Engineer: The target is bacterial holo-[acyl-carrier-protein] synthase.

Target sequence: MIFGTGLDIIEIKRIKSSIGRFSGKFEERIFTADEIAYCRARSNPFPHFAGRFAAKEAVMKSLGTGMAEGIRWKDMEVLSLESGKPELKLTGKSKDLADSKNIKHIHISISHDRIYAVAHAIAES

Starting binder: QKERLEILEQMADQVIYYYFQYVPDPDDIDVDDNDEDIIKAKEILKKGDEDSYDELFELLGKLAEENEAKLEKILELALDEVDEAEEELEQ

Predicted complex (target, then binder):
């Protein structure tokens, strides 16, 4: 059963600007070390950072929550399967919150063009 | 010290959330370090406890729609305070 859905769109340059402006402190709050390593291995890392950020926003929207209920950015890790398909790993207090709502799985999809990244999440109970 | 760091990390994550919600086109606008909202933000971050987390919530709600330069400055302060708290734990 679908508990909720979330959609987010963001300009890639907002993410690029924030990463540059805060000298990496921003990216270390949002992204896990593995996510950073993956994105920076790409020839242009910023669409991939932006897509992951949009995915985390979409996940929060699909749960109907925000940071005030204990969700943390790094609890929502986007993994890249060999197929290239993104998959969400939820950990920590964020997983506890999802479990309390009987969420069994959260599906994500990510896309980007030259300017925007977009992500969609479906929380399945 | 560990508890304070965890609270500061929550604060930083919350400020990031507000920043992206309410600052769609950030500009390079100087904010006076003597501004009373900035002074209050510094005090909140220096305490880094559960009571000051509620104070942060009120401050961010006040600034959310009208003070994007202040939200950007508060984000910088929050990220700096997390880094400082991490360094203190290593000592």

Analyst: All structures and binding outcomes here are computed, not measured.

Engineer: Binder Asp13 salt-bridges target Arg29 and hydrogen-bonds to Trp73, Val23 makes a backbone hydrogen bond to target Arg14, and Glu72 pairs with target Arg21. Does predicted binding rise after Asp13→Trp, Val23→Glu and Glu72→Ile?

Analyst: No, it falls. Trp13 and Glu23 merely rest against target Trp73 and Arg14, and Ile72 has no steady partner. The lost polar bonds probably matter, but no single substitution can be blamed.

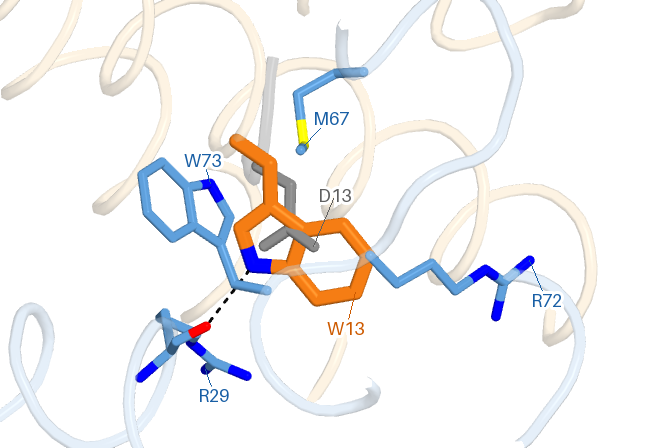
Asp13→Trp near target Arg29, Met67, Arg72 and Trp73, with the old side chain gray, the new one orange and target residues blue. In every panel, a dashed line is a polar contact in that particular model; the text follows the consensus of the predictions, so the two can differ.

Engineer: Phe20, in the binder's first helix, nestles among target Ile10, Arg14, Ile15, Phe26 and Phe53. Would Phe20→Ala tighten or loosen the modelled grip?

Analyst: Loosen it. Ala20 keeps a backbone bond to target Arg14 but packs only against Phe53. A methyl group likely leaves this largely hydrophobic pocket underfilled.

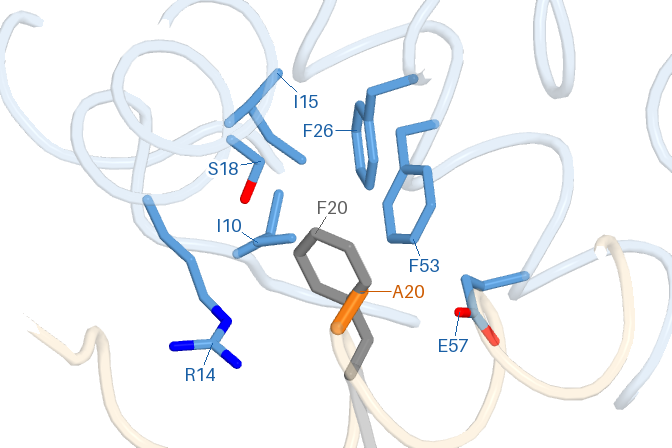
Phe20→Ala among target Ile10, Arg14, Ile15, Phe26 and Phe53.

Engineer: Binder Gln10 lies against target Arg72. What's the verdict on Gln10→Ser?

Analyst: Neutral, with predicted binding about the same. Ser10 keeps the contact and adds a hydrogen bond, so glutamine's length seems dispensable.

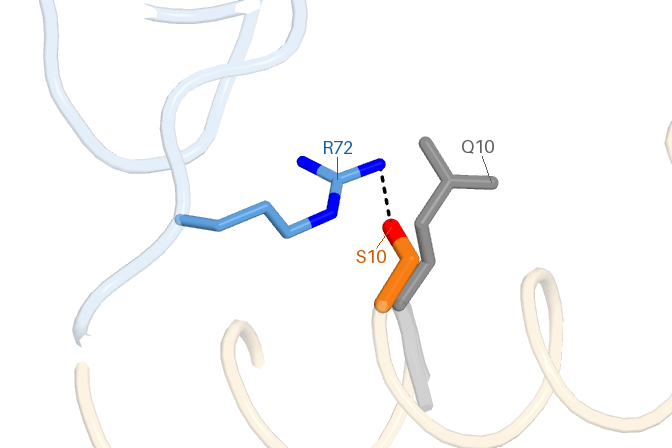
Gln10→Ser beside target Arg72.

Engineer: Binder Ile16 touches target Phe26, Arg29, Ile30 and Trp73. What's the predicted effect of Ile16→Glu?

Analyst: Negative. Glu16 bonds with target Arg29 and Trp73 but leaves Ile30, while binder Glu9 loses its own bridge to Arg29. A charge in this greasy patch may cost more than it earns.

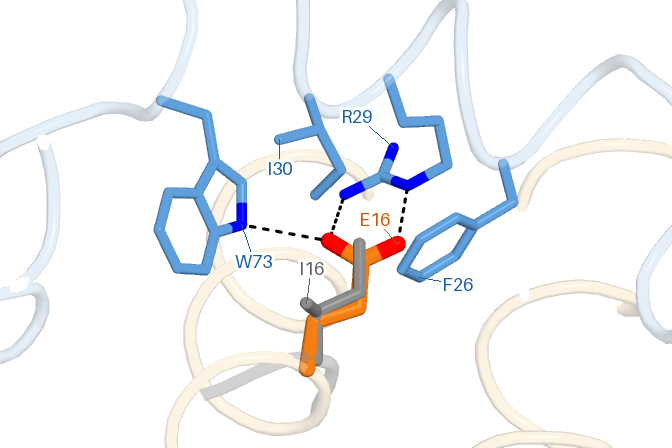
Ile16→Glu among target Phe26, Arg29, Ile30 and Trp73.

Engineer: Binder Glu9 bridges to target Arg29, Tyr53 grazes target Met67, and Leu75 sits on target Phe22. Classify predicted binding after Glu9→Gln, Tyr53→Glu and Leu75→Tyr as increased, decreased or unchanged.

Analyst: Essentially unchanged. Gln9 gives up the bridge and Glu53 has no lasting contact, while Tyr75 stays on target Phe22 and hydrogen-bonds to Ser18. Gains and losses may cancel.

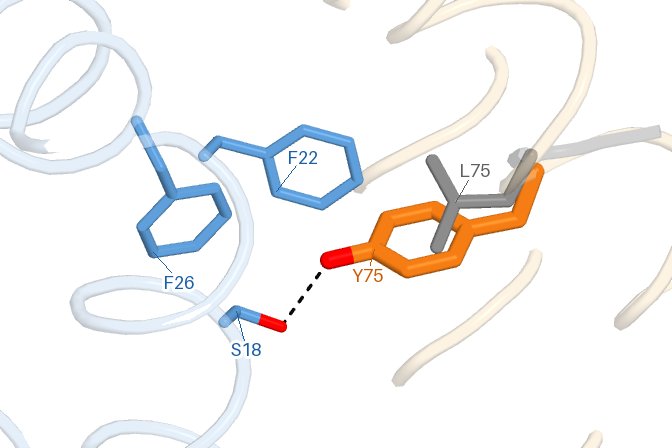
Leu75→Tyr near target Ser18, Phe22 and Phe26, with the old binder laid onto the new pose.

Engineer: Binder Gln10 meets target Arg72, Ile16 occupies the patch by target Phe26 and Trp73, and loop residue Pro24 skims target Arg14. Does computed binding rise with Gln10→Glu, Ile16→Tyr and Pro24→Asn?

Analyst: No, it falls sharply, and the mutant cannot be placed reliably on the target. Crowding by the tyrosine is plausible, but untested alone.

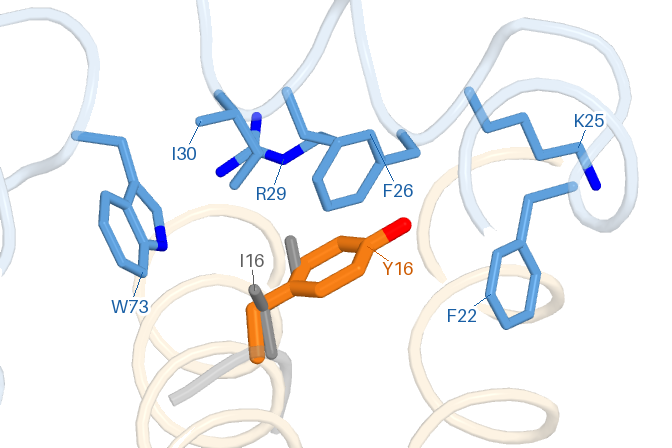
Ile16→Tyr near target Phe26, Arg29, Ile30 and Trp73.

Engineer: Binder Glu6 brushes target Arg72 alongside Gln10, and Pro26 brushes target Arg14 and Arg21. Would Glu6→Asp, Gln10→Glu and Pro26→Glu tighten or loosen the predicted grip?

Analyst: Neither, likely. Asp6 and Glu10 both salt-bridge target Arg72, and Glu26 just reaches target Lys13. Such pairs may gain little because water already solvates the charges well.

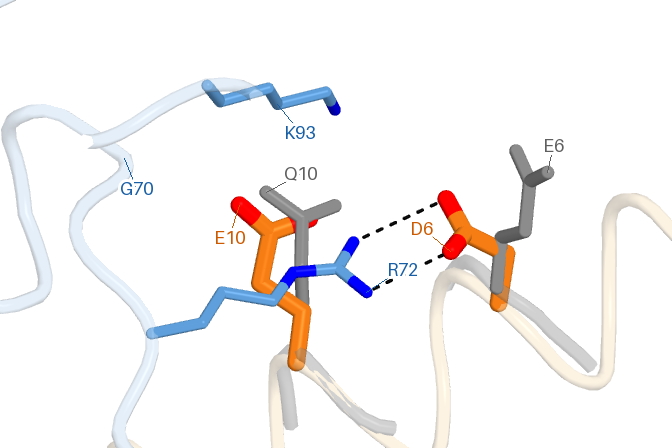
Gln10→Glu and Glu6→Asp near target Gly70, Arg72 and Lys93.

Engineer: Phe57, in the binder's third helix, makes glancing contact with target Ala68. What's the verdict on Phe57→Trp?

Analyst: Neutral, with no clear change in expected binding. The larger ring settles against Ala68, but that small loop residue probably offers little surface to bury.

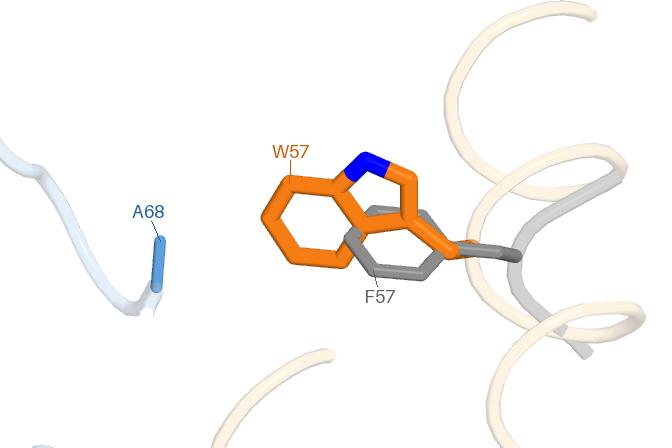
Phe57→Trp beside target Ala68.

Engineer: Binder Asp13 holds target Arg29 and Trp73, Phe20 fills the pocket by target Phe53, and Phe57 borders target Ala68. What's the predicted effect of Asp13→Asn, Phe20→Leu and Phe57→Tyr?

Analyst: Strongly negative, and no trustworthy pose emerges. Removing a charge and a pocket-filling ring together could explain it, though their shares are unknown.

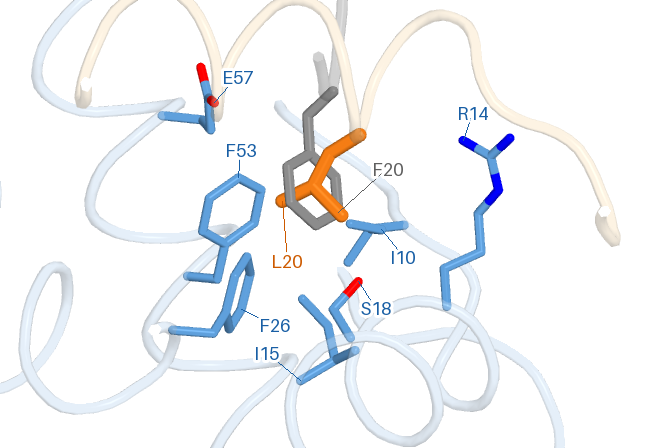
Phe20→Leu among target Ile10, Arg14, Ile15, Phe26 and Phe53.

Engineer: Binder Tyr17 rests on target Met60, Met67 and Trp73. How would you classify modelled binding after Tyr17→Phe?

Analyst: About unchanged. Phe17 keeps all those partners, suggesting the hydroxyl adds little in this design.

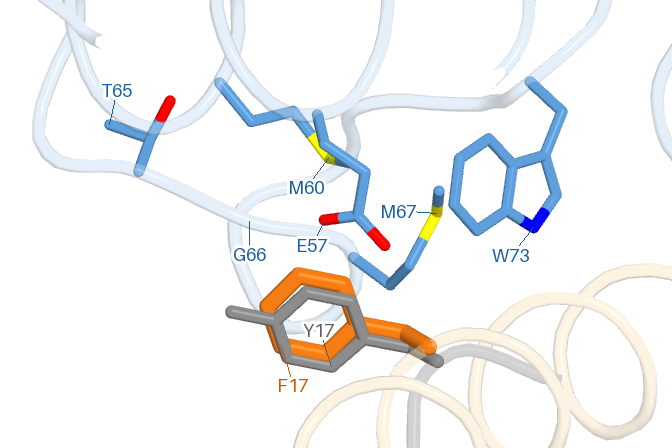
Tyr17→Phe near target Met60, Met67 and Trp73.

Engineer: Binder Pro24 only skims target Arg14. Does predicted binding rise after Pro24→Asp?

Analyst: Yes, it rises, and this mutant becomes the reference. Asp24 also hardly touches Arg14, so contacts don't explain the gain. Charge attraction or a more relaxed loop might.

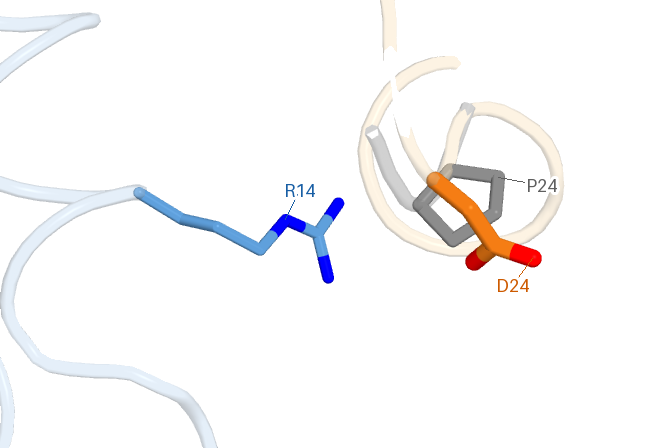
Pro24→Asp beside target Arg14.

Engineer: Binder Asp13 still links target Arg29 and Trp73. Would Asp13→Ile tighten or loosen the computed grip?

Analyst: Loosen it greatly. Ile13 leans on Trp73 but loses both the salt bridge and the hydrogen bond. This lone substitution suggests the site needs its carboxylate, consistent with the Trp13 and Asn13 mutants.

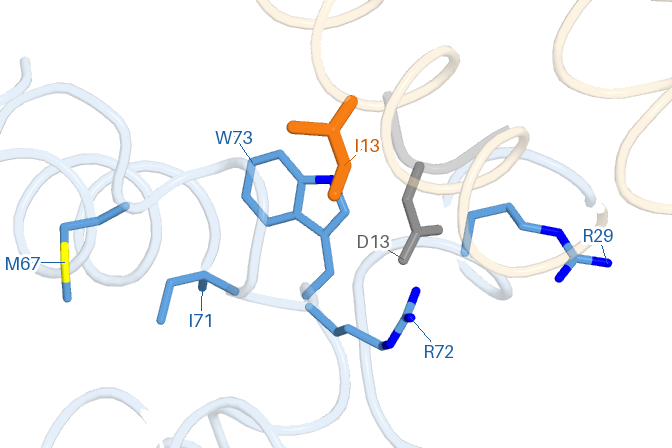
Asp13→Ile near target Arg29, Met67, Arg72 and Trp73.

Engineer: In the reference, binder Ile16 contacts target Arg29, Ile30 and Trp73, while Gln21 and Glu86 have no steady partners. What's the verdict on Ile16→Ala, Gln21→Tyr and Glu86→Arg?

Analyst: Favourable: predicted binding improves, and all three carry forward. Ala16 touches target Phe26, and Tyr21 packs against target Phe53 and Glu57 while hydrogen-bonding to Asp8. Arg86 sits near target Arg29, a like charge. The tyrosine's added surface may drive the gain, but it isn't isolated.

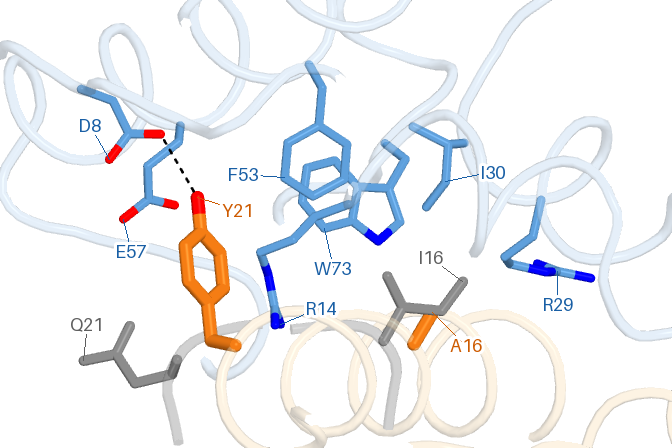
Ile16→Ala and Gln21→Tyr near target Asp8, Arg29, Ile30, Phe53, Glu57 and Trp73.

Engineer: Binder Tyr19 lies on target Phe22 and Phe26, Phe20 occupies its pocket, and Glu76 contacts target Phe22. What's the expected effect of Tyr19→Ala, Phe20→Gly and Glu76→Gly?

Analyst: Strongly negative. All three positions retain only faint contact. Losing two rings probably hollows out the interface, and glycines may also destabilize the helices.

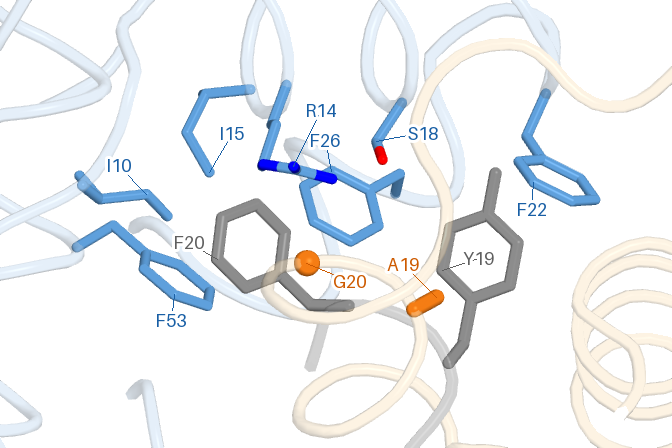
Phe20→Gly and Tyr19→Ala near target Ile10, Ile15, Phe22, Phe26 and Phe53.

Engineer: Binder Tyr18 has no stable target contact. In the binder's fourth helix, Leu75 touches target Phe22, and Leu79 touches target Phe22 and Lys25. Classify predicted binding after Tyr18→Phe, Leu75→Thr and Leu79→Phe.

Analyst: Increased, making this the new reference. Phe18 remains unengaged, Thr75 stays on target Phe22, and Phe79 extends its reach to target Phe26 and Arg29. Broader aromatic packing is a likely contributor, though the substitutions come together.

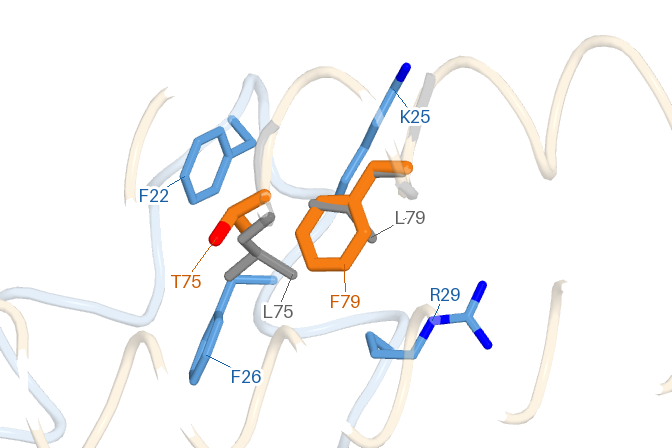
Leu79→Phe and Leu75→Thr near target Phe22, Lys25, Phe26 and Arg29.

Engineer: Binder Val23, in the loop after the first helix, now only grazes target Arg14. Does modelled binding rise after Val23→Leu?

Analyst: No, it falls. Leu23 is just as peripheral, so its own contacts offer no explanation. Binder Tyr21 loses its backbone bond to target Arg14, hinting at a local shift.

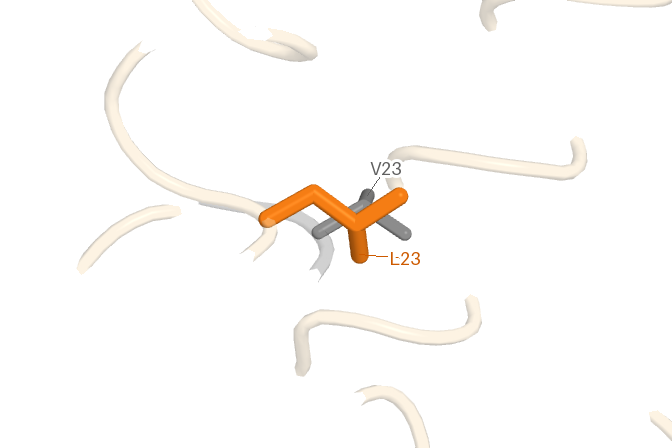
Close-up of Val23→Leu, with no target residue near enough to draw.

Engineer: Which design comes out best?

Analyst: The one carrying Ile16→Ala, Tyr18→Phe, Gln21→Tyr, Pro24→Asp, Leu75→Thr, Leu79→Phe and Glu86→Arg. It is predicted to bind far better than the start, with a confidently modelled interface.

Final binder: QKERLEILEQMADQVAYFYFYYVDDPDDIDVDDNDEDIIKAKEILKKGDEDSYDELFELLGKLAEENEAKLEKITELAFDEVDEAREELEQ

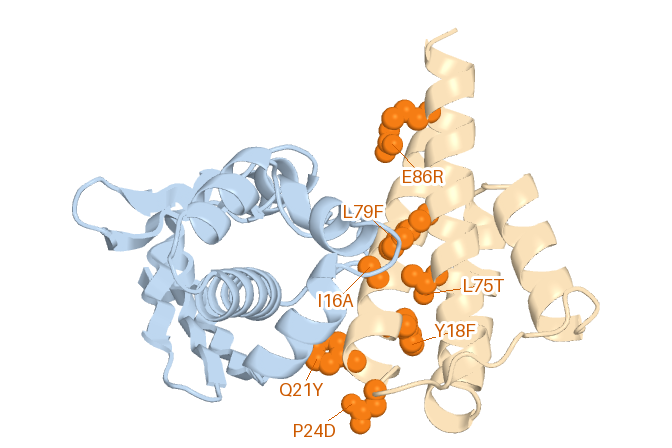
The final complex, with the target pale blue, the binder pale orange and side chains that differ from the start as orange spheres.

Engineer: What does this target want from a binder?

Analyst: The predictions favor two anchors on the binder's first helix: Asp13 against target Arg29 and Trp73, and Phe20 in the pocket lined by target Ile10, Ile15, Phe26 and Phe53. They also favor an acid at binder position 24, which salt-bridges target Arg14 in the final model.

Aromatics surround the anchors: binder Tyr19 and Phe79 cover target Phe22 and Phe26, and Tyr21 meets target Phe53 and Glu57, though none is tested alone. Either tyrosine or phenylalanine serves at binder position 17 in the starting design, and position 16 appears to suit alanine or isoleucine. Binder Glu9, Glu72, Asp80 and Asp83 pair with the target's Arg29, Arg21 and Lys25.

The predictions argue against removing the charge at binder position 13, shrinking 20, putting an acid or possibly a large ring at 16, or placing leucine at 23. Extra salt bridges to target Arg72 and extra bulk by target Ala68 bring no clear predicted gain.